# Fitting a Helical Minibinder to a DUF7768 Domain

A tyrosine stands out on the DUF7768 domain-containing protein from Archaeoglobales, offering a binder both an aromatic face and a hydroxyl group. Around it lies a largely hydrophobic surface with charged edges, here addressed by a two-helix minibinder of 63 residues.

Target sequence: MRIVFVCSPFQGKAENIEKAKEYCRFVLEKGCIPLAPHIYFSQFMDDNNPEERRKALEMNKRLMEFCDELWIFGEEITEGMKEEIEHFRKIMGESRIRKIV

Starting binder: GKSAEEIFSEQFDEYYDENAETLDEILEENGDEYDAEEIEREFPRQFARLEKALEEIFKELNQ

Modelled complex:
Amino acid sequence: MRIVFVCSPFQGKAENIEKAKEYCRFVLEKGCIPLAPHIYFSQFMDDNNPEERRKALEMNKRLMEFCDELWIFGEEITEGMKEEIEHFRKIMGESRIRKIV
Amino acid sequence: GKSAEEIFSEQFDEYYDENAETLDEILEENGDEYDAEEIEREFPRQFARLEKALEEIFKELNQ
């Protein structure tokens, strides 16, 4: 099974967490394993704390090394998502990035 | 409060359980489209790899 980095909006919003769970289901339906750090870290990462936000971003970038692909979900591309996409493109290549409507 | 390691463990266990439940629903609904035996073997193995990676990264970032 491939591991897929779930790239979707978070911004500390519960609606985005629920949407990310739906995106994880989509990845599972494709026979892949979803990695969605924003769901995973939402309980102990204070989005208003700059140090915790920095740690979360660093952790996400490190976790990308264990993913086979990055899938982009949602209509909006946030600044955080742009950083994730650019980093993944640099380390894994454009061919491993997919936009999911 | 809770240590970062306790929060990490609790969040990962919940994340695993939610995805496992979702996978069970998918296989019940559309199992003919999948090699269910391979998925049930590979799913816990890949999550174990992710858990180990998260533990290592978490230690590095929390010094």

All structures and binding effects described here are computed predictions, not experimental observations.

The binder's first helix runs past that tyrosine, target Y40, and on to target L28 and R25. Its second helix returns across target M1, I3 and I33 to the target helix bearing M59, R62 and F66. Each design makes substitutions in the template, meaning the best binder so far.

## The second helix and the connecting loop

Design 1 combines A53L and L61K. In the template, binder A53 rests against target F66, and binder L61 against target E58 and M59. Predicted affinity decreases sharply, and no reliable binding arrangement emerges. Leucine may crowd the target's ring, or lysine may cover its methionine poorly, but the two effects cannot be separated.

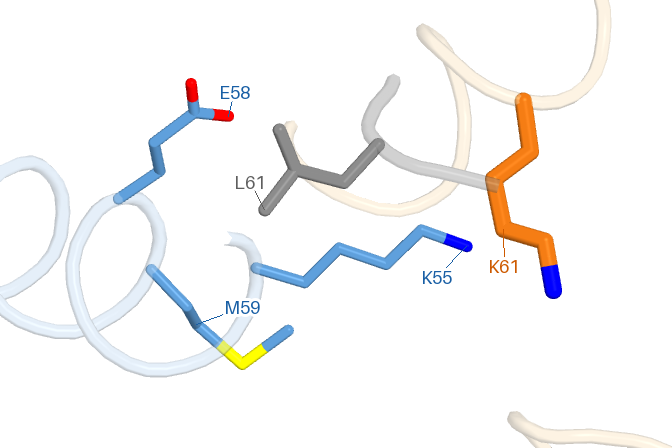
L61K near target K55, E58 and M59, with the variant overlaid on the template's pose, the old side chain in gray, the new in orange and target residues in blue. Throughout, dashed lines are the polar contacts of just the one model drawn; the description keeps to bonds found in a majority of the models.

Design 2 makes Y34F and E60D. Binder Y34, in the loop, lies against target E29 and hydrogen-bonds to its backbone, while binder E60 forms a salt bridge with target R62. Predicted affinity increases, and both substitutions enter the template. F34 keeps the packing without the hydrogen bond, and D60 keeps the bridge. Binder Q11 and Y15 gain contact with target F41, although some contacts elsewhere lapse. The binder may settle more favorably overall, but neither substitution can take sole credit.

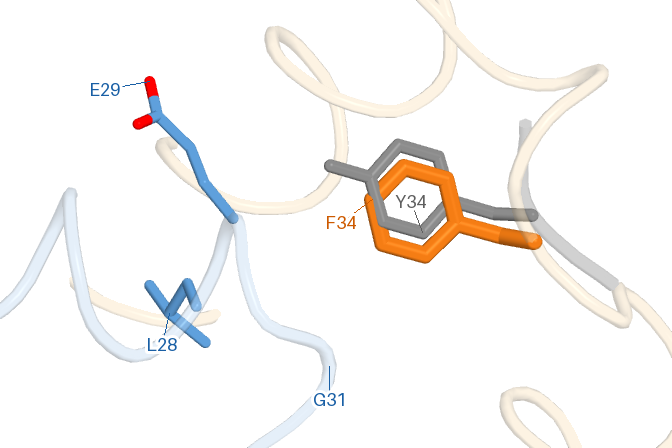
Y34F in the binder's loop, beside target L28, E29 and G31.

## The middle of the first helix

Design 3 introduces N19Q, lengthening a binder side chain that touches target L28 and P34. Predicted affinity decreases, so the template stands. Q19 retains only the proline contact, and binder Q11 and F12 lose target F41. The extra methylene may displace the helix from a closely fitting spot.

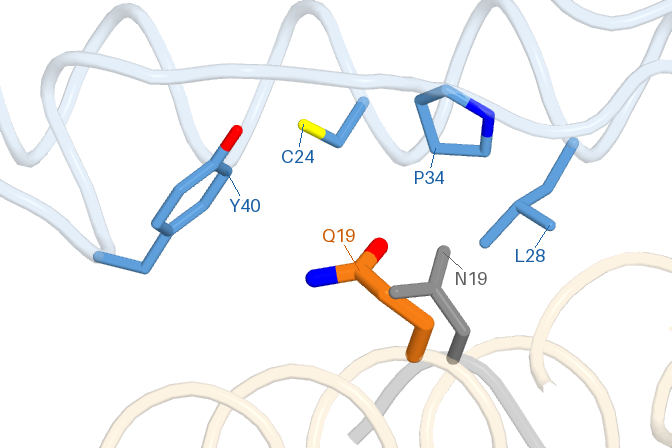
N19Q among target C24, L28, P34 and Y40.

Design 4 pairs N19F with F47A. Binder N19 lies on target L28 and P34, and binder F47 on target I33. The result is a large decrease in predicted affinity, and the pair is discarded. The binder cannot be placed with confidence. A ring may be too bulky at position 19, and removing one at position 47 may leave a cavity.

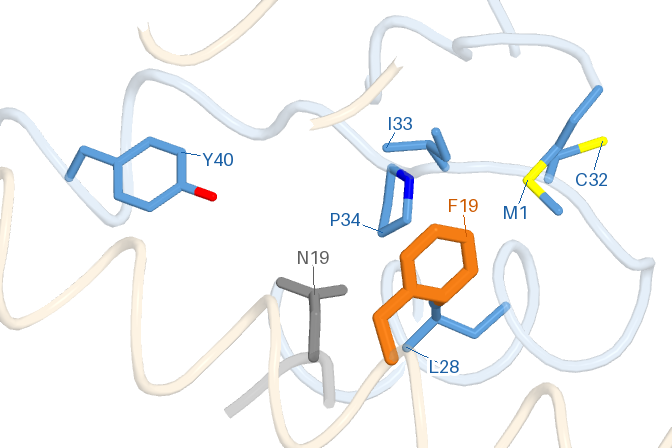
N19F with target residues including L28, I33, P34 and Y40.

Design 5 tests N19T, again at the binder's contact with target L28 and P34. Predicted affinity increases, and this design becomes the template. T19 holds both contacts, and binder L23 now reaches target L28 as well. Threonine is compact and carries a methyl group, which probably suits this nonpolar patch better than either amide does.

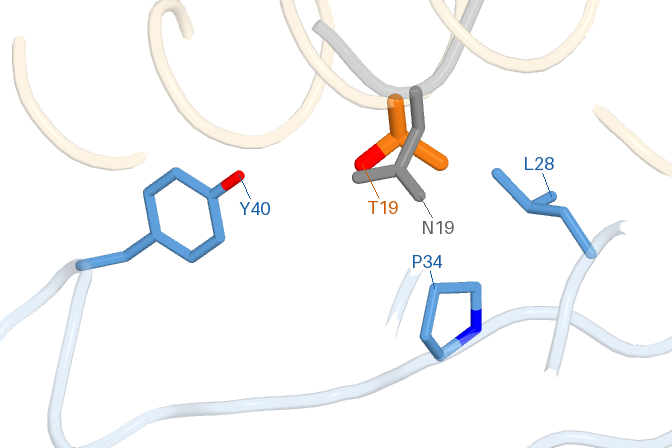
N19T next to target L28, P34 and Y40.

## The target's amino terminus and aromatic patch

Design 6 carries A4N and E38Y. Binder A4 has no lasting contact with the target, and binder E38 only grazes target M1. Predicted affinity is essentially unchanged, and neither substitution is kept. N4 remains unengaged, while Y38 lies against target M1 and hydrogen-bonds to its backbone. Contact with a potentially mobile chain end may be worth little, or may be offset as binder F58 loses target F41.

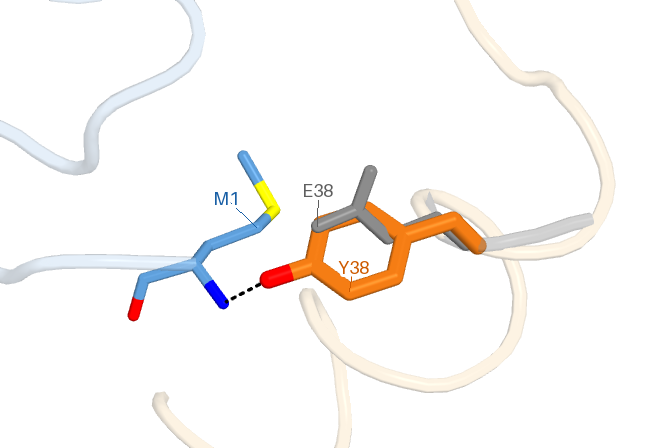
E38Y alongside target M1.

Design 7 shortens two binder residues through Q11S and T19A. In the template, Q11 touches target F41, and T19 meets target L28 and P34. Predicted affinity decreases greatly, leaving the template as it is. S11 lies against target Y40, Q43 and F44, while A19 only brushes target L28. Binder E18 loses target Y40, and binder L23 loses target L28, suggesting that the smaller side chains together let the first helix shift.

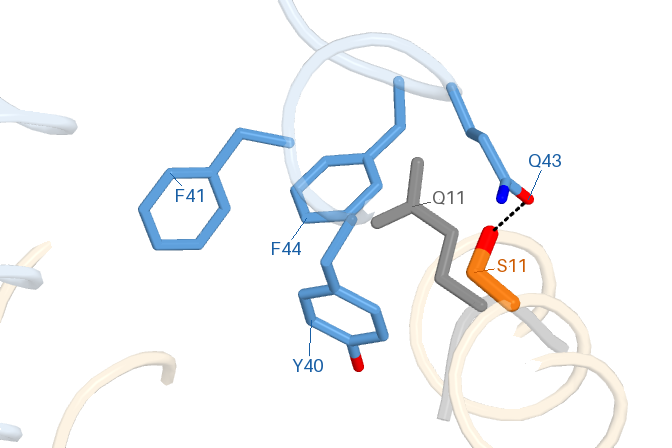
Q11S facing target Y40, F41, Q43 and F44.

Design 8 joins F8M to Y15N. Binder F8 has no consistent target partner, whereas binder Y15 hydrogen-bonds to the backbone of target P34 and nestles among P34, L35, Y40 and F41. A steep decrease in predicted affinity rules the pair out. No dependable complex is predicted. Asparagine probably cannot replace the tyrosine's reach and surface, although F8M may contribute too.

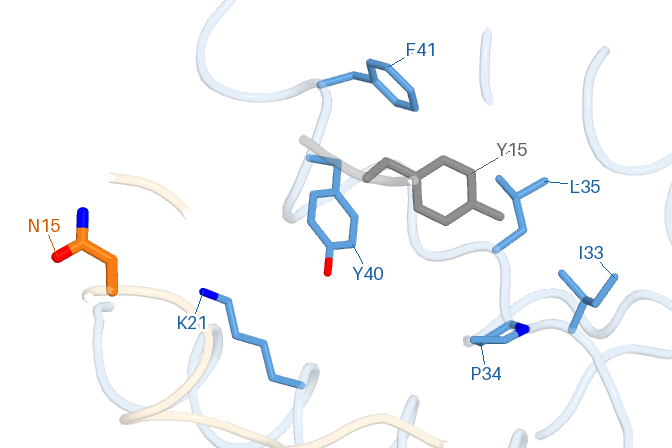
Y15N, with the variant overlaid on the template's pose, near target residues including P34, L35, Y40 and F41.

## Contacts in and around the aromatic patch

Design 9 makes E18T and I57L. Binder E18 forms a salt bridge with target K21 and both touches and hydrogen-bonds to target Y40. Binder I57 sits among target M59, R62 and L63. Predicted affinity decreases, and the template is retained. T18 still touches Y40 but makes neither polar interaction, and L57 no longer reaches M59. Either the missing carboxylate or the altered branching could be responsible.

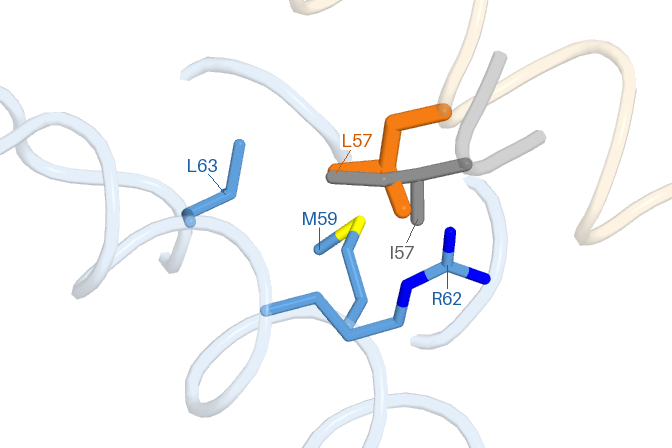
I57L against target M59, R62 and L63.

In design 10, Q11A alone trims the binder glutamine that rests on target F41. Predicted affinity decreases markedly, so glutamine stays. Like serine before it, alanine contacts target Y40, Q43 and F44 instead. Binder F8 picks up target F44, while binder F58 loses target F41. Both short replacements fit the inference that glutamine's length helps seat the binder around F41.

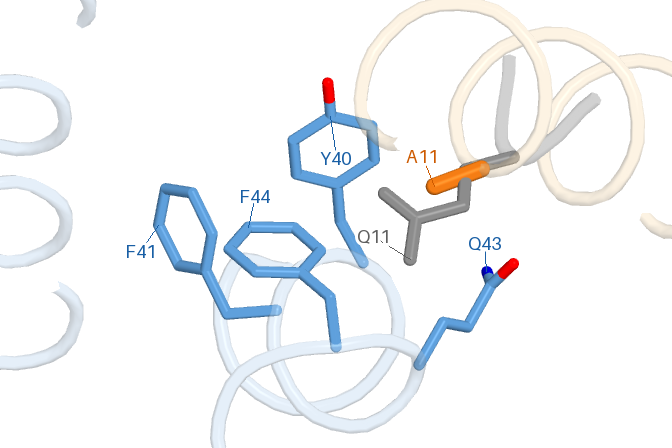
Q11A with target Y40, F41, Q43 and F44.

Design 11 combines Y15N with T22A. Binder Y15 occupies the surface formed by target P34, L35, Y40 and F41, and binder T22 touches target R25 and L28. The decrease in predicted affinity is large, and both substitutions are dropped. The binder's placement is uncertain. Loss of the tyrosine, shared with design 8, is a likely cause, though neither design isolates it.

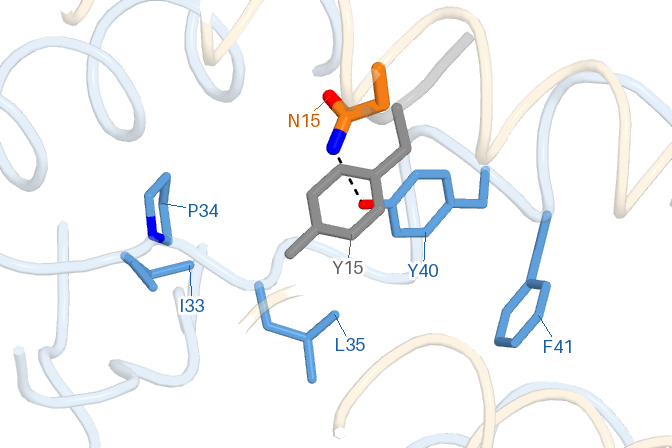
Y15N beside target I33, P34, L35, Y40 and F41.

Design 12 introduces A4V and E42M. Binder A4 makes no persistent target contact, and binder E42 leans on target M1. Predicted affinity decreases sharply, and the template is unchanged. No convincing binding arrangement is found, and the modest contacts of the original residues do not explain so large an effect.

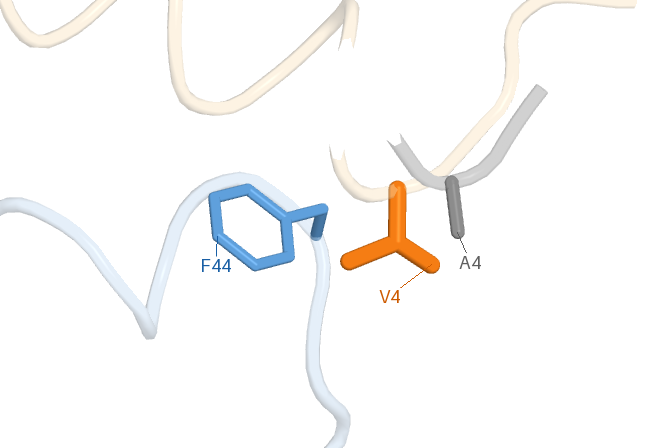
A4V in the vicinity of target F44.

Design 13 brings together Y15R and F34H. Binder Y15 spans target P34, L35, Y40 and F41, while binder F34 lies on target E29. Predicted affinity decreases by a wide margin, so neither is carried forward. The complex is too uncertain for new contacts to be assigned. Arginine may bring an unpaired charge into a hydrophobic patch, and histidine may be too polar for the loop contact.

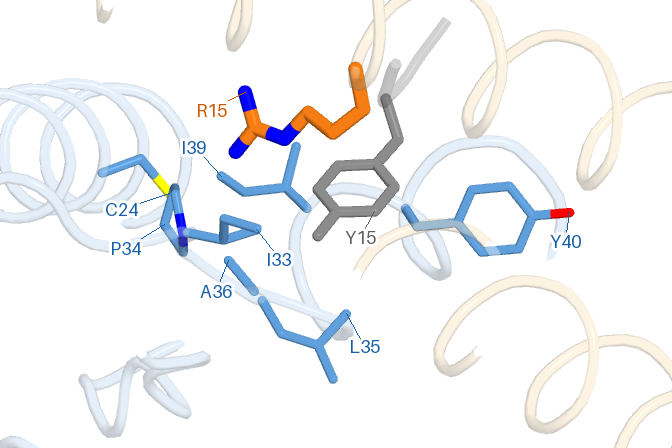
Y15R among target residues including P34, L35, A36 and Y40.

## The flanking target helices

Design 14 makes I57W, enlarging the binder residue that lies between target M59, R62 and L63. Predicted affinity decreases greatly, and isoleucine remains. Of those partners, W57 keeps only M59. Nearby, binder L61 loses its backbone hydrogen bond to target K55 and its contact with target E58. The indole seems too large for the space and may lever the end of the helix away.

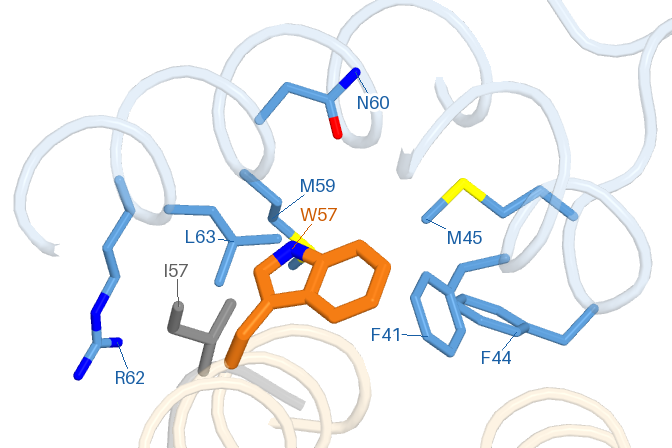
I57W with target residues including F41, M59, R62 and L63.

Design 15 applies F34I to the loop, where the binder's ring rests on target E29. A large decrease in predicted affinity follows, and the template keeps phenylalanine. I34 only skims target L28 and E29. Binder F43 loses contact with target M1, and binder Q46 loses its hydrogen bond to that residue's backbone. A flat, nonpolar ring may position the loop and the following helix in a way that a shorter, branched side chain cannot.

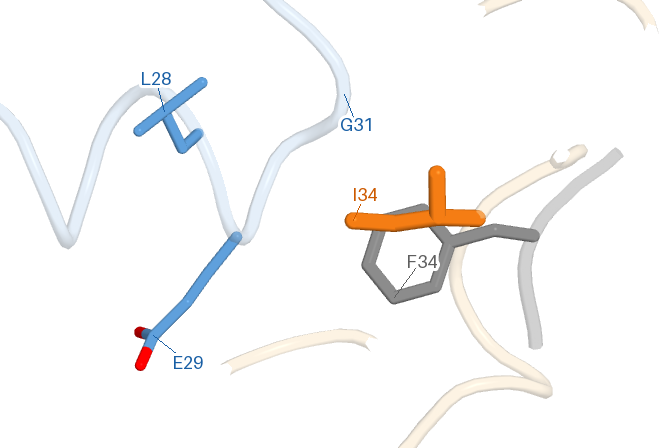
F34I near target L28, E29 and G31.

Design 16 reverses a charge with R49D. Binder R49 makes only glancing contact with target I3 and F66. Predicted affinity decreases steeply, and the substitution is set aside. D49 has no stable target partner. Binder E42 and F43 lose target M1 as Q46 moves against it, and binder F58 loses target F41. The cause may be indirect, since aspartate favors helices less than arginine and adds negative charge to an already acidic binder.

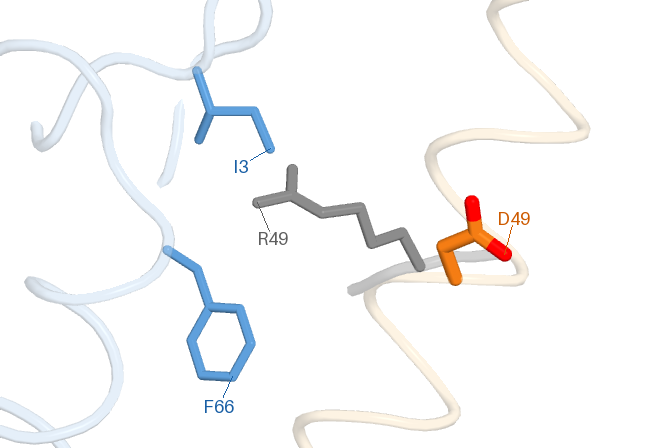
R49D beside target I3 and F66.

Design 17 tests I26M, where the binder's isoleucine meets target R25, L28 and E29. Predicted affinity decreases, so methionine is not adopted. M26 touches the same residues, although binder F58 parts from target F41. The local contacts offer no clear explanation, but a flexible methionine may cost more to hold in place than isoleucine.

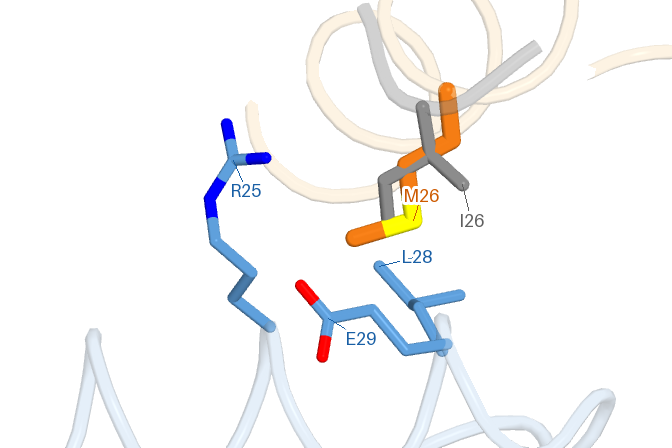
I26M against target R25, L28 and E29.

## The whole interface

The best binder is design 5, which carries N19T, Y34F and E60D. Its predicted affinity is much higher than that of the starting binder, and its interface is modelled with confidence.

Final binder: GKSAEEIFSEQFDEYYDETAETLDEILEENGDEFDAEEIEREFPRQFARLEKALEEIFKDLNQ

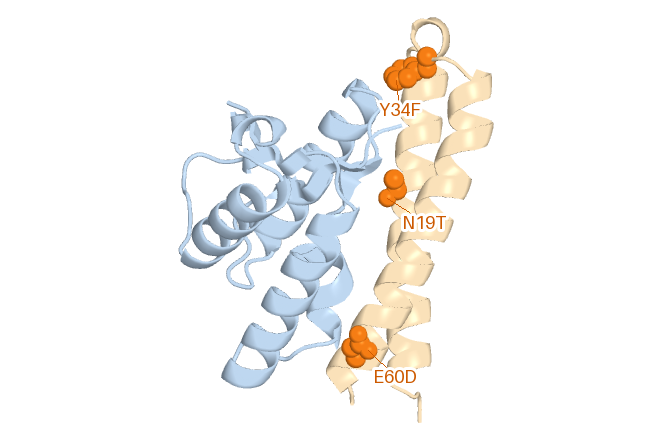
The final complex, with the target in pale blue, the binder in pale orange and side chains that differ from the start as orange spheres.

The predictions favor a binder that fits the target's hydrophobic surface closely. On the first helix, this means tyrosine at position 15 to span target P34, Y40 and F41, glutamine at 11 to reach F41, and a compact threonine at 19 against target L28 and P34. Isoleucine is favored at binder positions 26 and 57, and phenylalanine at 34. Binder F43, F47, L50, L54 and F58 complete the nonpolar face. At the edges, binder E18 pairs with target K21, binder E25 and E29 with target R25, and binder D60 with target R62, although no design tests these salt bridges alone.

The predictions disfavor short side chains at binder position 11, a longer amide at 19, isoleucine at 34, aspartate at 49 and tryptophan at 57. Replacing binder Y15 also appears costly, though that evidence comes only from paired substitutions. Overall, they favor modest adjustments of shape that preserve the central packing and the charge pairs around it.